The target is a CAT RNA binding domain-containing protein from Erysipelotrichaceae.

Target sequence: MDYFYLKTINNNAICATNEYHHEVIILGKAIGIKCNRSFHSLVDKKLIERVFIADNENRKYIETIIGQIPLYIIQSC

Starting nanobody, numbered sequentially along the chain: QVQLVESGGGLVQVGGSLRLSCVVSGSISSDSYIGWYRQAPGKRREMVADINYDGETYYAGSVKGRFTISRDNAKKTSYLQMNNVKPEDTGVYYCRLFDGRTYWGQGTQVTVSS

Computed backbone of the complex, before any changes:
């Protein structure tokens, strides 16, 4: 599954779209810094630790929470 | 409530041009994405172009160099300029807004004739 960059949430999280145009949140150590941040650029799979298919009704709330808490807390959920 | 209305579809000859418009009513996030999708008979809906709130654009390979997406944030409107159209561009064109939730317009028919 390939993912394409949409925006950075924080140093360890980005918003992306998949090959089927479903928006996802991708977690990875320093992915928000290390990835190519050009719109729709291919996300390097080596940076990906976890992918969530975001609920469209709660997407903004989930992005806000991910932006406010450390990665290791998000990953243990 | 957010509503999207597409317009500007119709009959266009091969090699011709057509401009589609998508007007968004209601509240819209400043970090939203507006996309154009199309669906030909018997095919899945496919992305044609996407534009973020900063004006960065992305195009499907089949339309790159021929189509141009733009948006006017003050008018809450996106435009799809279709140049050098081909028979494979025939289909229903849908506007999509994504701002954490997905909204679709009703679609506008584009028919490319030889």
């Amino acid at each position: 599954m390939d993912y394409f960059y949409l925006k950075t949430i924080n140093n360890n999280a980005i918003c992306a779209t998949n090959e089927y145009h479903h928006e996802v949140i991708i977690l990875g150590k320093a992915i928000g810094i290390k990835c190519n941040r050009s719109f729709h650029s291919l996300v390097d799979k080596k940076l990906i630790e976890r992918v969530f298919i975001a609920d469209n009704e709660n997407r903004k709330y989930i992005e806000t929470i991910i932006g406010q808490i450390p990665l290791y807390i998000i990953q243990s959920c | 409530q957010v509503q999207l209305v597409e317009s500007g579809g119709g009959l266009v000859q091969v090699g011709g041009s057509l401009r589609l418009s998508c007007v968004v009513s209601g509240s819209i996030s400043s970090d939203s994405y507006i996309g154009w999708y199309r669906q030909a008979p018997g095919k899945r809906r496919e992305m044609v172009a996407d534009i973020n709130y900063d004006g960065e654009t992305y195009y499907a390979g089949s339309v790159k160099g021929r189509f141009t997406i733009s948006r006017d944030n003050a008018k809450k409107t996106s435009y799809l300029q279709m140049n050098n159209v081909k028979p494979e561009d025939t289909g229903v064109y849908y506007c999509r807004l994504f701002d954490g939730r997905t909204y679709w317009g009703q679609g506008t028919q584009v028919t490319v004739s030889s």

All structures and binding effects described here were computed, and experiments might show something different.

## Design 1: R96S

The substitution R96S, in the binder's CDR3, was expected to hurt binding badly. Arginine had formed a salt bridge with the target's E23, and with serine the complex could no longer be modelled reliably. Serine is short and uncharged, which suggests that the arginine's reach, its positive charge or both were needed.

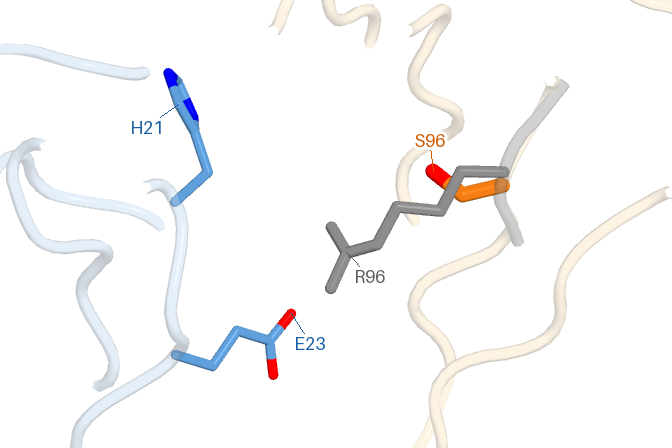
R96S is shown near the target's H21 and E23, with the old side chain gray, the new one orange and target residues blue. The close-ups each come from a single predicted structure, whose polar contacts are dashed; the description keeps to bonds found in a majority of the models.

## Design 2: Y58T

Y58T, in CDR2, was also expected to hurt a great deal. The tyrosine had rested against the target's F39 and H40, two ring-bearing loop residues, while the threonine variant had no dependable binding position. A small, branched side chain probably could not replace the broad face of an aromatic ring.

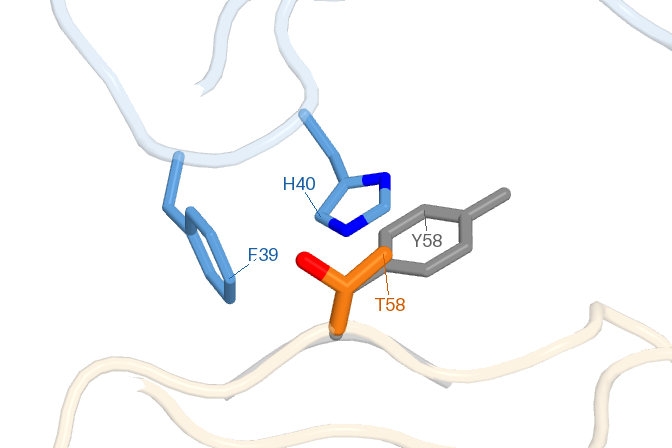
Y58T is laid onto the earlier design's pose, beside the target's F39 and H40.

## Design 3: F98S

In CDR3, F98S was expected to help. Phenylalanine had lain against the target's E23 and R59 without being able to hydrogen-bond to either. Serine gave up that packing and formed a hydrogen bond to E23, so a small polar group seemed the better fit for these charged surroundings. This became the best design so far, and the following designs were built on it.

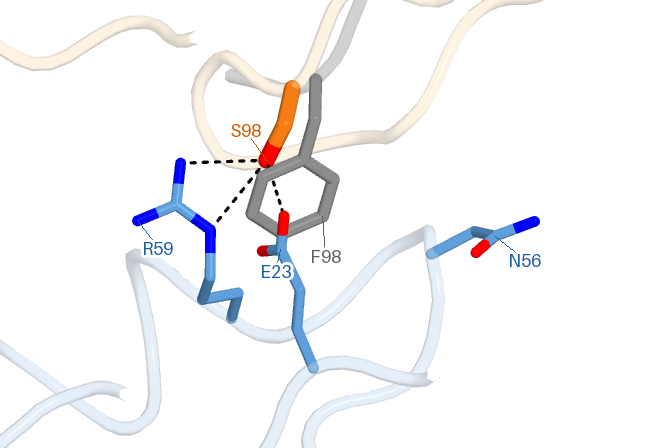
F98S is shown with the target's E23, N56 and R59.

## Design 4: S98L

Putting leucine at the same position, S98L, was expected to hurt. The hydrogen bond to the target's E23 vanished, and leucine only grazed that residue and L6. The target's H21 also lost its contact with the binder's framework residue M47 and its backbone hydrogen bond with the binder's R96. The cost may therefore have spread beyond the substituted site, and serine stayed.

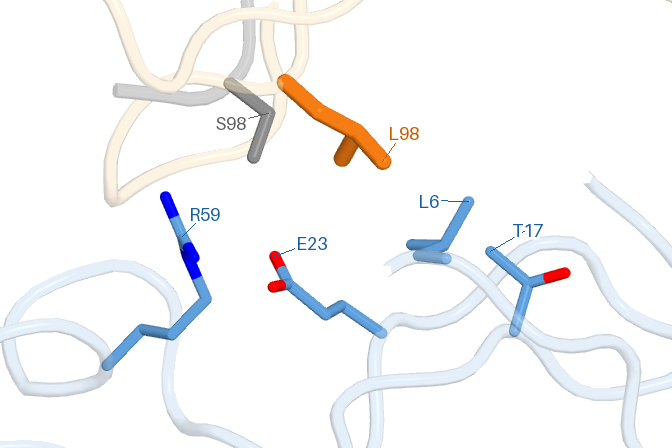
S98L is shown among the target's L6, T17, E23 and R59.

## Design 5: N52Q

A large loss was expected from N52Q, in CDR2. Asparagine had sat against the target's F39, and the glutamine variant could not be placed on the target with any certainty. Glutamine keeps the amide and adds only one methylene group, so the result hinted at little tolerance for extra length here.

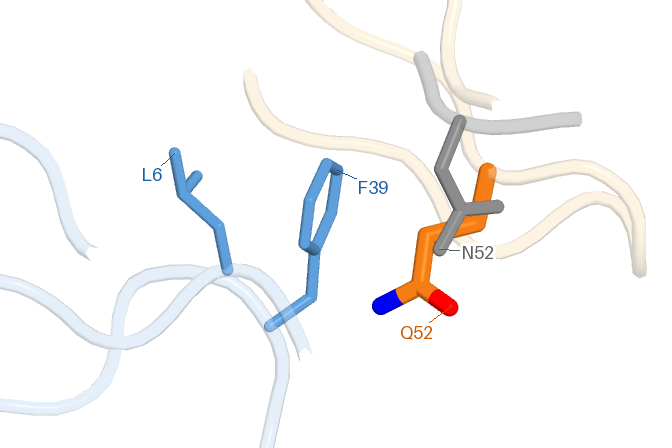
N52Q is shown with the target's L6 and F39.

## Design 6: N52E+S98N

Together, N52E+S98N were expected to hurt severely. The original residues had supplied a contact with the target's F39 and a hydrogen bond to its E23, and no trustworthy complex emerged without them. Glutamate repeated the lengthening of N52Q and added a charge beside a nonpolar ring. That may have been enough, but the asparagine's share could not be separated.

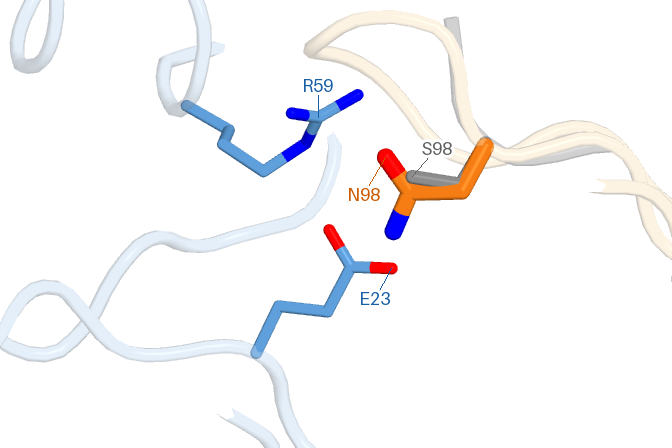
S98N is laid onto the earlier design's pose, near the target's E23 and R59.

## Design 7: Y33E+I51W

Y33E+I51W was expected to do considerable harm. In CDR1, Y33 had covered the target's L6 and F39, while I51 in CDR2 had only brushed F39. The variant's position on the target was uncertain. A carboxylate is a poor partner for such a hydrophobic patch, and tryptophan may have crowded CDR2, so either substitution could have been responsible.

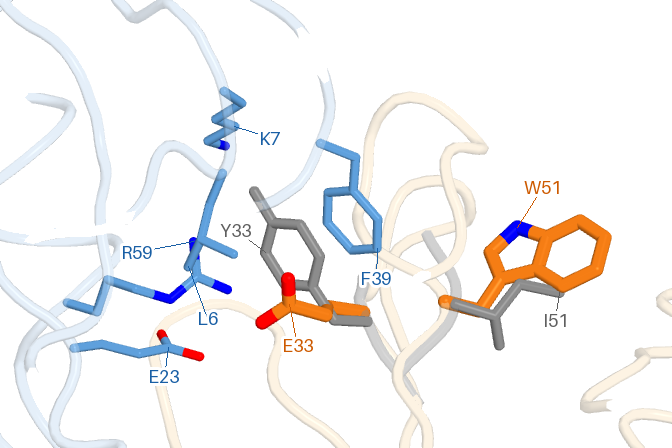
Y33E+I51W is laid onto the earlier design's pose, with the target's L6, K7, E23, F39 and R59.

## Design 8: S98L+T102L

The CDR3 pair S98L+T102L was expected to hurt heavily. L98 touched the target's E23 without serine's hydrogen bond, and position 102 moved from the target's N56 to its H21. The binder's Y37 gained a hydrogen bond to H21, but M47 and R96 lost the same interactions with it as under S98L alone. Since that single substitution had cost less, T102L appeared to add to the damage in this setting.

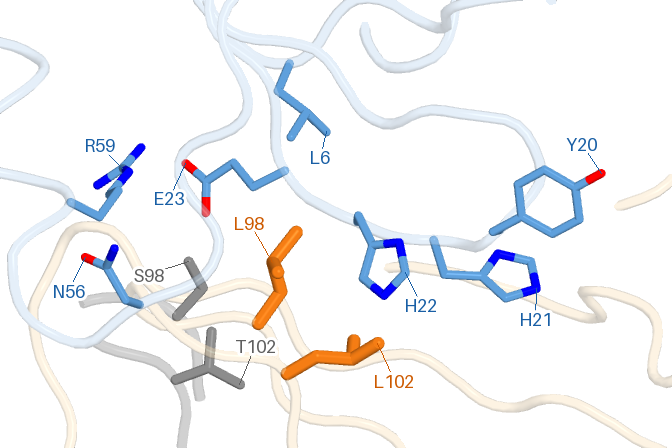
S98L+T102L is shown with the target's L6, Y20, H21, H22, E23, N56 and R59.

## Design 9: D31E+Y58I

With D31E+Y58I, the expected harm was again large. D31, in CDR1, had formed salt bridges with the target's K7 and K60 while lying near its negatively charged E63. Glutamate kept the charge but extended its reach, and isoleucine removed the ring that had met the target's F39 and H40. No reliable complex was obtained. Given the Y58T result, losing the ring might suffice to explain this, leaving the effect of D31E unknown.

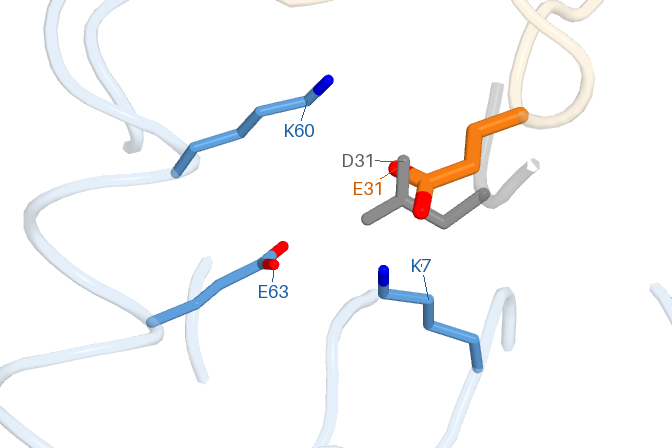
D31E is shown with the target's K7, K60 and E63.

## Design 10: D50W+I51T

Changing neighbouring CDR2 residues with D50W+I51T was expected to hurt substantially. Aspartate had touched the target's F39 and H40 and hydrogen-bonded to H40. Tryptophan lay against the target's L6 and F39 instead, and the binder's M47 also lost H40. Position 51 stayed at the fringe of F39. New hydrophobic contact apparently did not repay the loss at H40, although I51T may have contributed too.

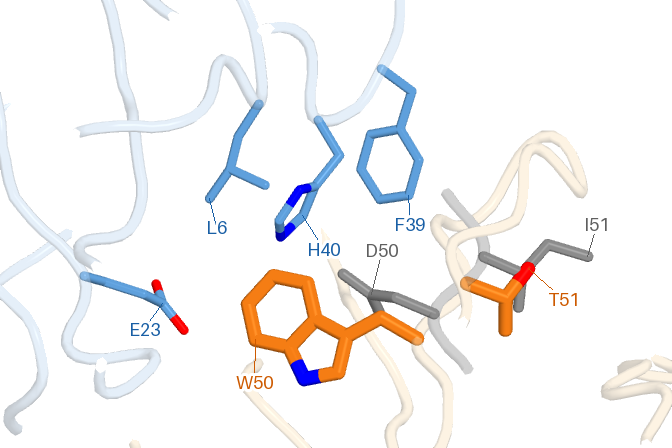
D50W+I51T is shown with the target's L6, E23, F39 and H40.

## Design 11: I51H+E56I

Another CDR2 pair, I51H+E56I, was expected to hurt markedly. Histidine skimmed the target's F39 much as I51 had, and the new isoleucine kept the contact that E56 had made with it. Farther away, the binder's M47 lost touch with the target's H21. These modest changes did not explain so large a predicted loss.

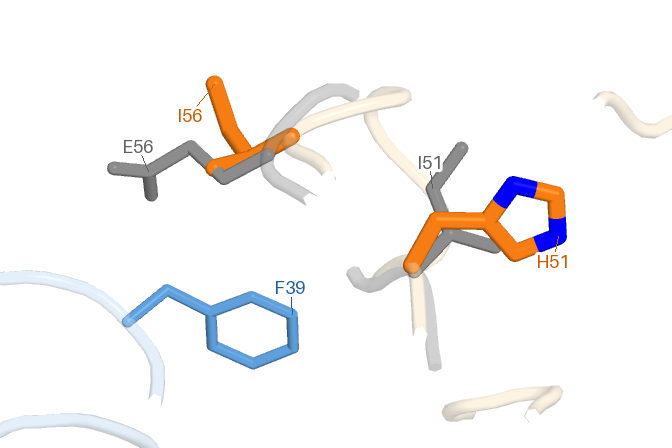
I51H+E56I is shown beside the target's F39.

## Design 12: Y58H+R101H

Y58H+R101H was expected to hurt greatly. The smaller ring at position 58 kept the target's H40 but no longer reached F39. In CDR3, H101 made only glancing contact with the target's N56 and E57, where arginine had packed. The binder's Y33 gained a hydrogen bond to the target's E23 but left F39, and M47 left H40. Thinner coverage of the F39 and H40 loop was a plausible cause, though neither substitution was tested alone.

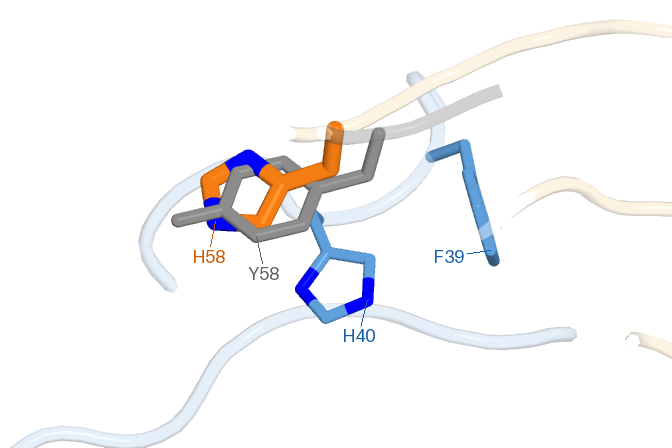
Y58H is shown with the target's F39 and H40.

## Design 13: Y58L+G100Q

For Y58L+G100Q, the expectation was serious harm. Leucine replaced the ring against the target's F39 and H40. Glutamine added a side chain in CDR3 where glycine had lightly followed the target's N56 through K60. The modelled complex was too uncertain to interpret. The missing ring fitted the earlier results at position 58, but crowding at position 100 was also possible.

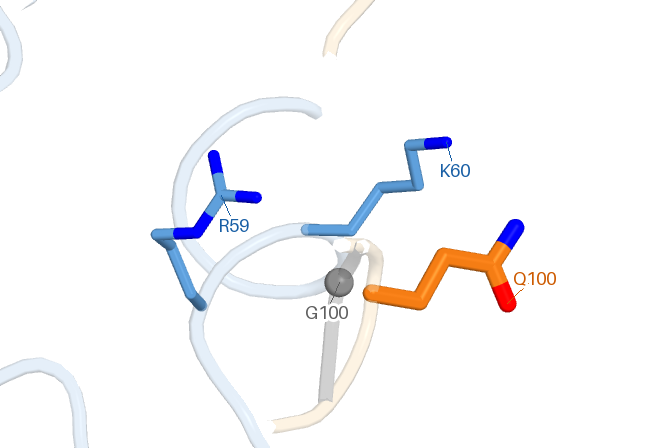
G100Q is laid onto the earlier design's pose, near the target's R59 and K60.

## Design 14: S98Y

Returning an aromatic ring to position 98 with S98Y was expected to hurt. Tyrosine lay against the target's E23 and R59 and hydrogen-bonded to R59, but serine's bond to E23 was gone. Phenylalanine, leucine and tyrosine had now all fared worse than serine, suggesting that small size and the bond to E23 counted for more than added surface.

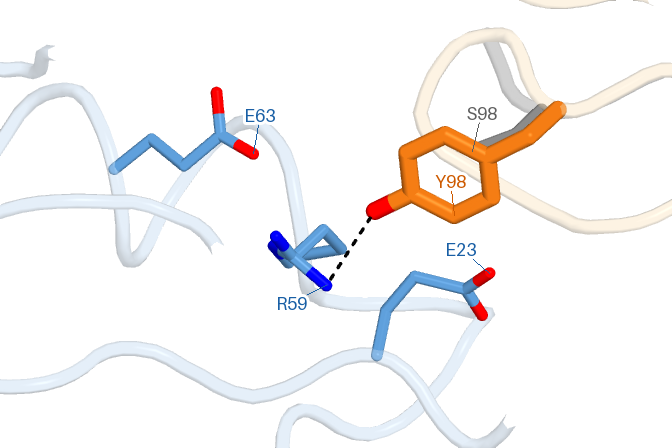
S98Y is shown with the target's E23, R59 and E63.

## Design 15: Y58F+T102I

The combination Y58F+T102I was expected to help. Phenylalanine kept the contacts with the target's F39 and H40, so the tyrosine hydroxyl seemed dispensable. Position 102 left the target's N56 and only grazed its E23. Elsewhere, the binder's D31 gained packing against the target's K60, and R101 against the target's N58. These shifts may reflect a better overall fit, but neither substitution could be credited alone. Both were carried forward in the best design so far.

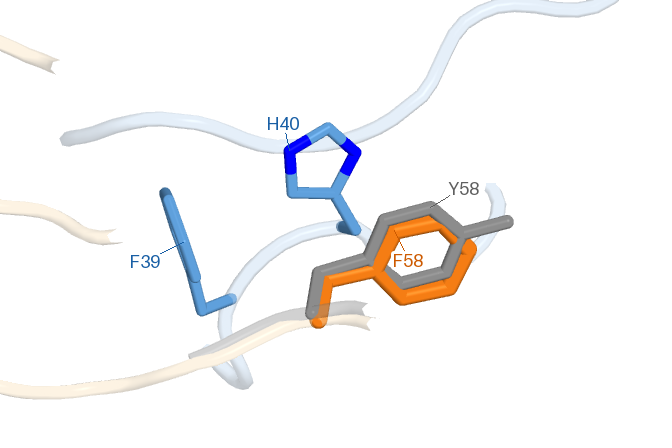
Y58F is shown with the target's F39 and H40.

## Design 16: Y33W

Enlarging the CDR1 ring through Y33W was expected to hurt sharply. Tyrosine had fitted against the target's L6 and F39, whereas the tryptophan variant found no convincing position on the target. Aromatic character alone was evidently insufficient, perhaps because the wider indole did not fit or because the hydroxyl mattered.

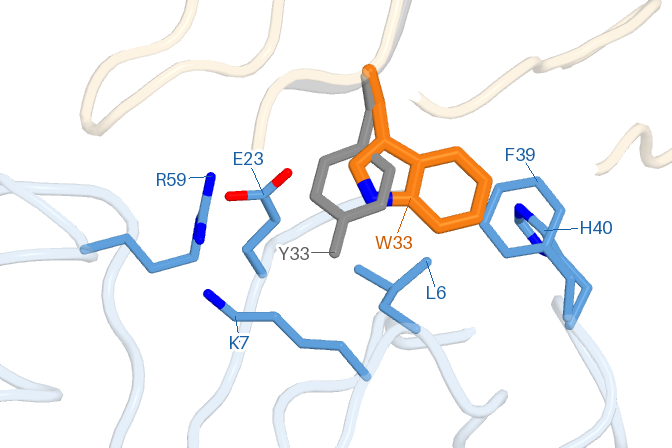
Y33W is laid onto the earlier design's pose, with the target's L6, K7, E23, F39, H40 and R59.

## Design 17: D50F

D50F was expected to hurt by a wide margin. Phenylalanine could not reproduce aspartate's hydrogen bond to the target's H40, and the complex could not be predicted with confidence. This single substitution supported the reading of D50W+I51T: position 50 seemed to need a small polar partner for H40, despite the nearby hydrophobic F39.

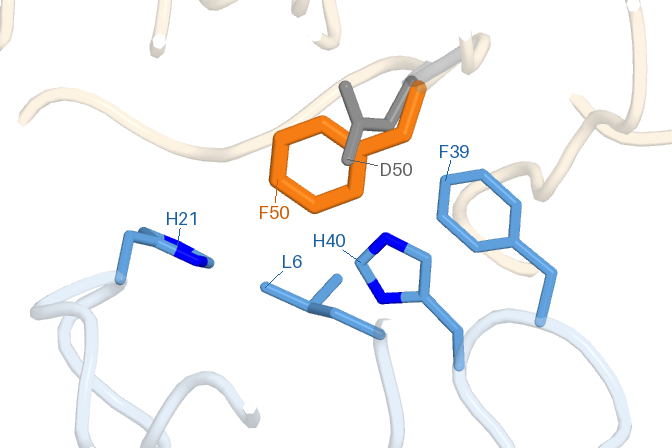
D50F is laid onto the earlier design's pose, with the target's L6, H21, F39 and H40.

## What the predictions favor

The best design overall was design 15, carrying Y58F+F98S+T102I. It was expected to bind far better than the starting nanobody, and its interface was modelled with confidence.

Final sequence: QVQLVESGGGLVQVGGSLRLSCVVSGSISSDSYIGWYRQAPGKRREMVADINYDGETFYAGSVKGRFTISRDNAKKTSYLQMNNVKPEDTGVYYCRLSDGRIYWGQGTQVTVSS

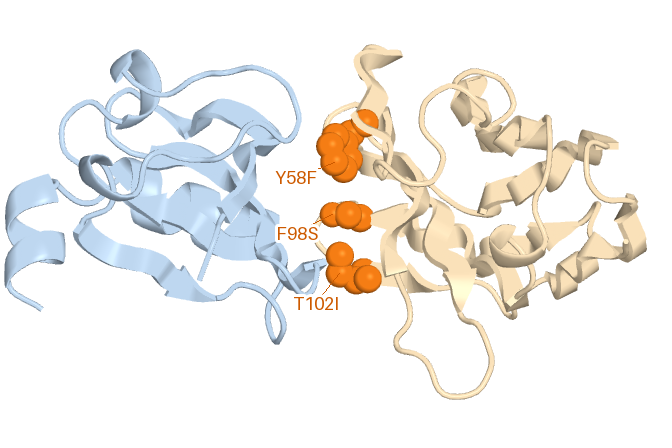
The final complex is shown with the target pale blue, the binder pale orange and the side chains that differ from the start as orange spheres.

Around the target's L6, F39 and H40, the predictions favored closely sized side chains on the binder: tyrosine at 33, a six-membered aromatic ring at 58, asparagine at 52 and aspartate at 50 to hydrogen-bond with H40. At the target's E23, they favored a salt bridge from R96 and a hydrogen bond from a small serine at 98. R96 also bonded to the backbone of the target's H21, while the binder's Y37 and M47 rested against that histidine.

The target's basic residues were met by acidic and polar ones. In the final model, the binder's D31 formed salt bridges with K7 and R59, D99 paired with K60, and S29 hydrogen-bonded to K60. The binder's G100 made a backbone hydrogen bond with the target's R59. None of these binder positions was varied alone, so their individual importance remained uncertain.

The predictions argued against bulky residues at binder positions 50 and 98, a longer side chain at 52, tryptophan at 33, and losing the ring at 58 or the arginine at 96. They favored keeping the snug cover over the target's F39 and H40 while giving its E23 well-placed polar partners.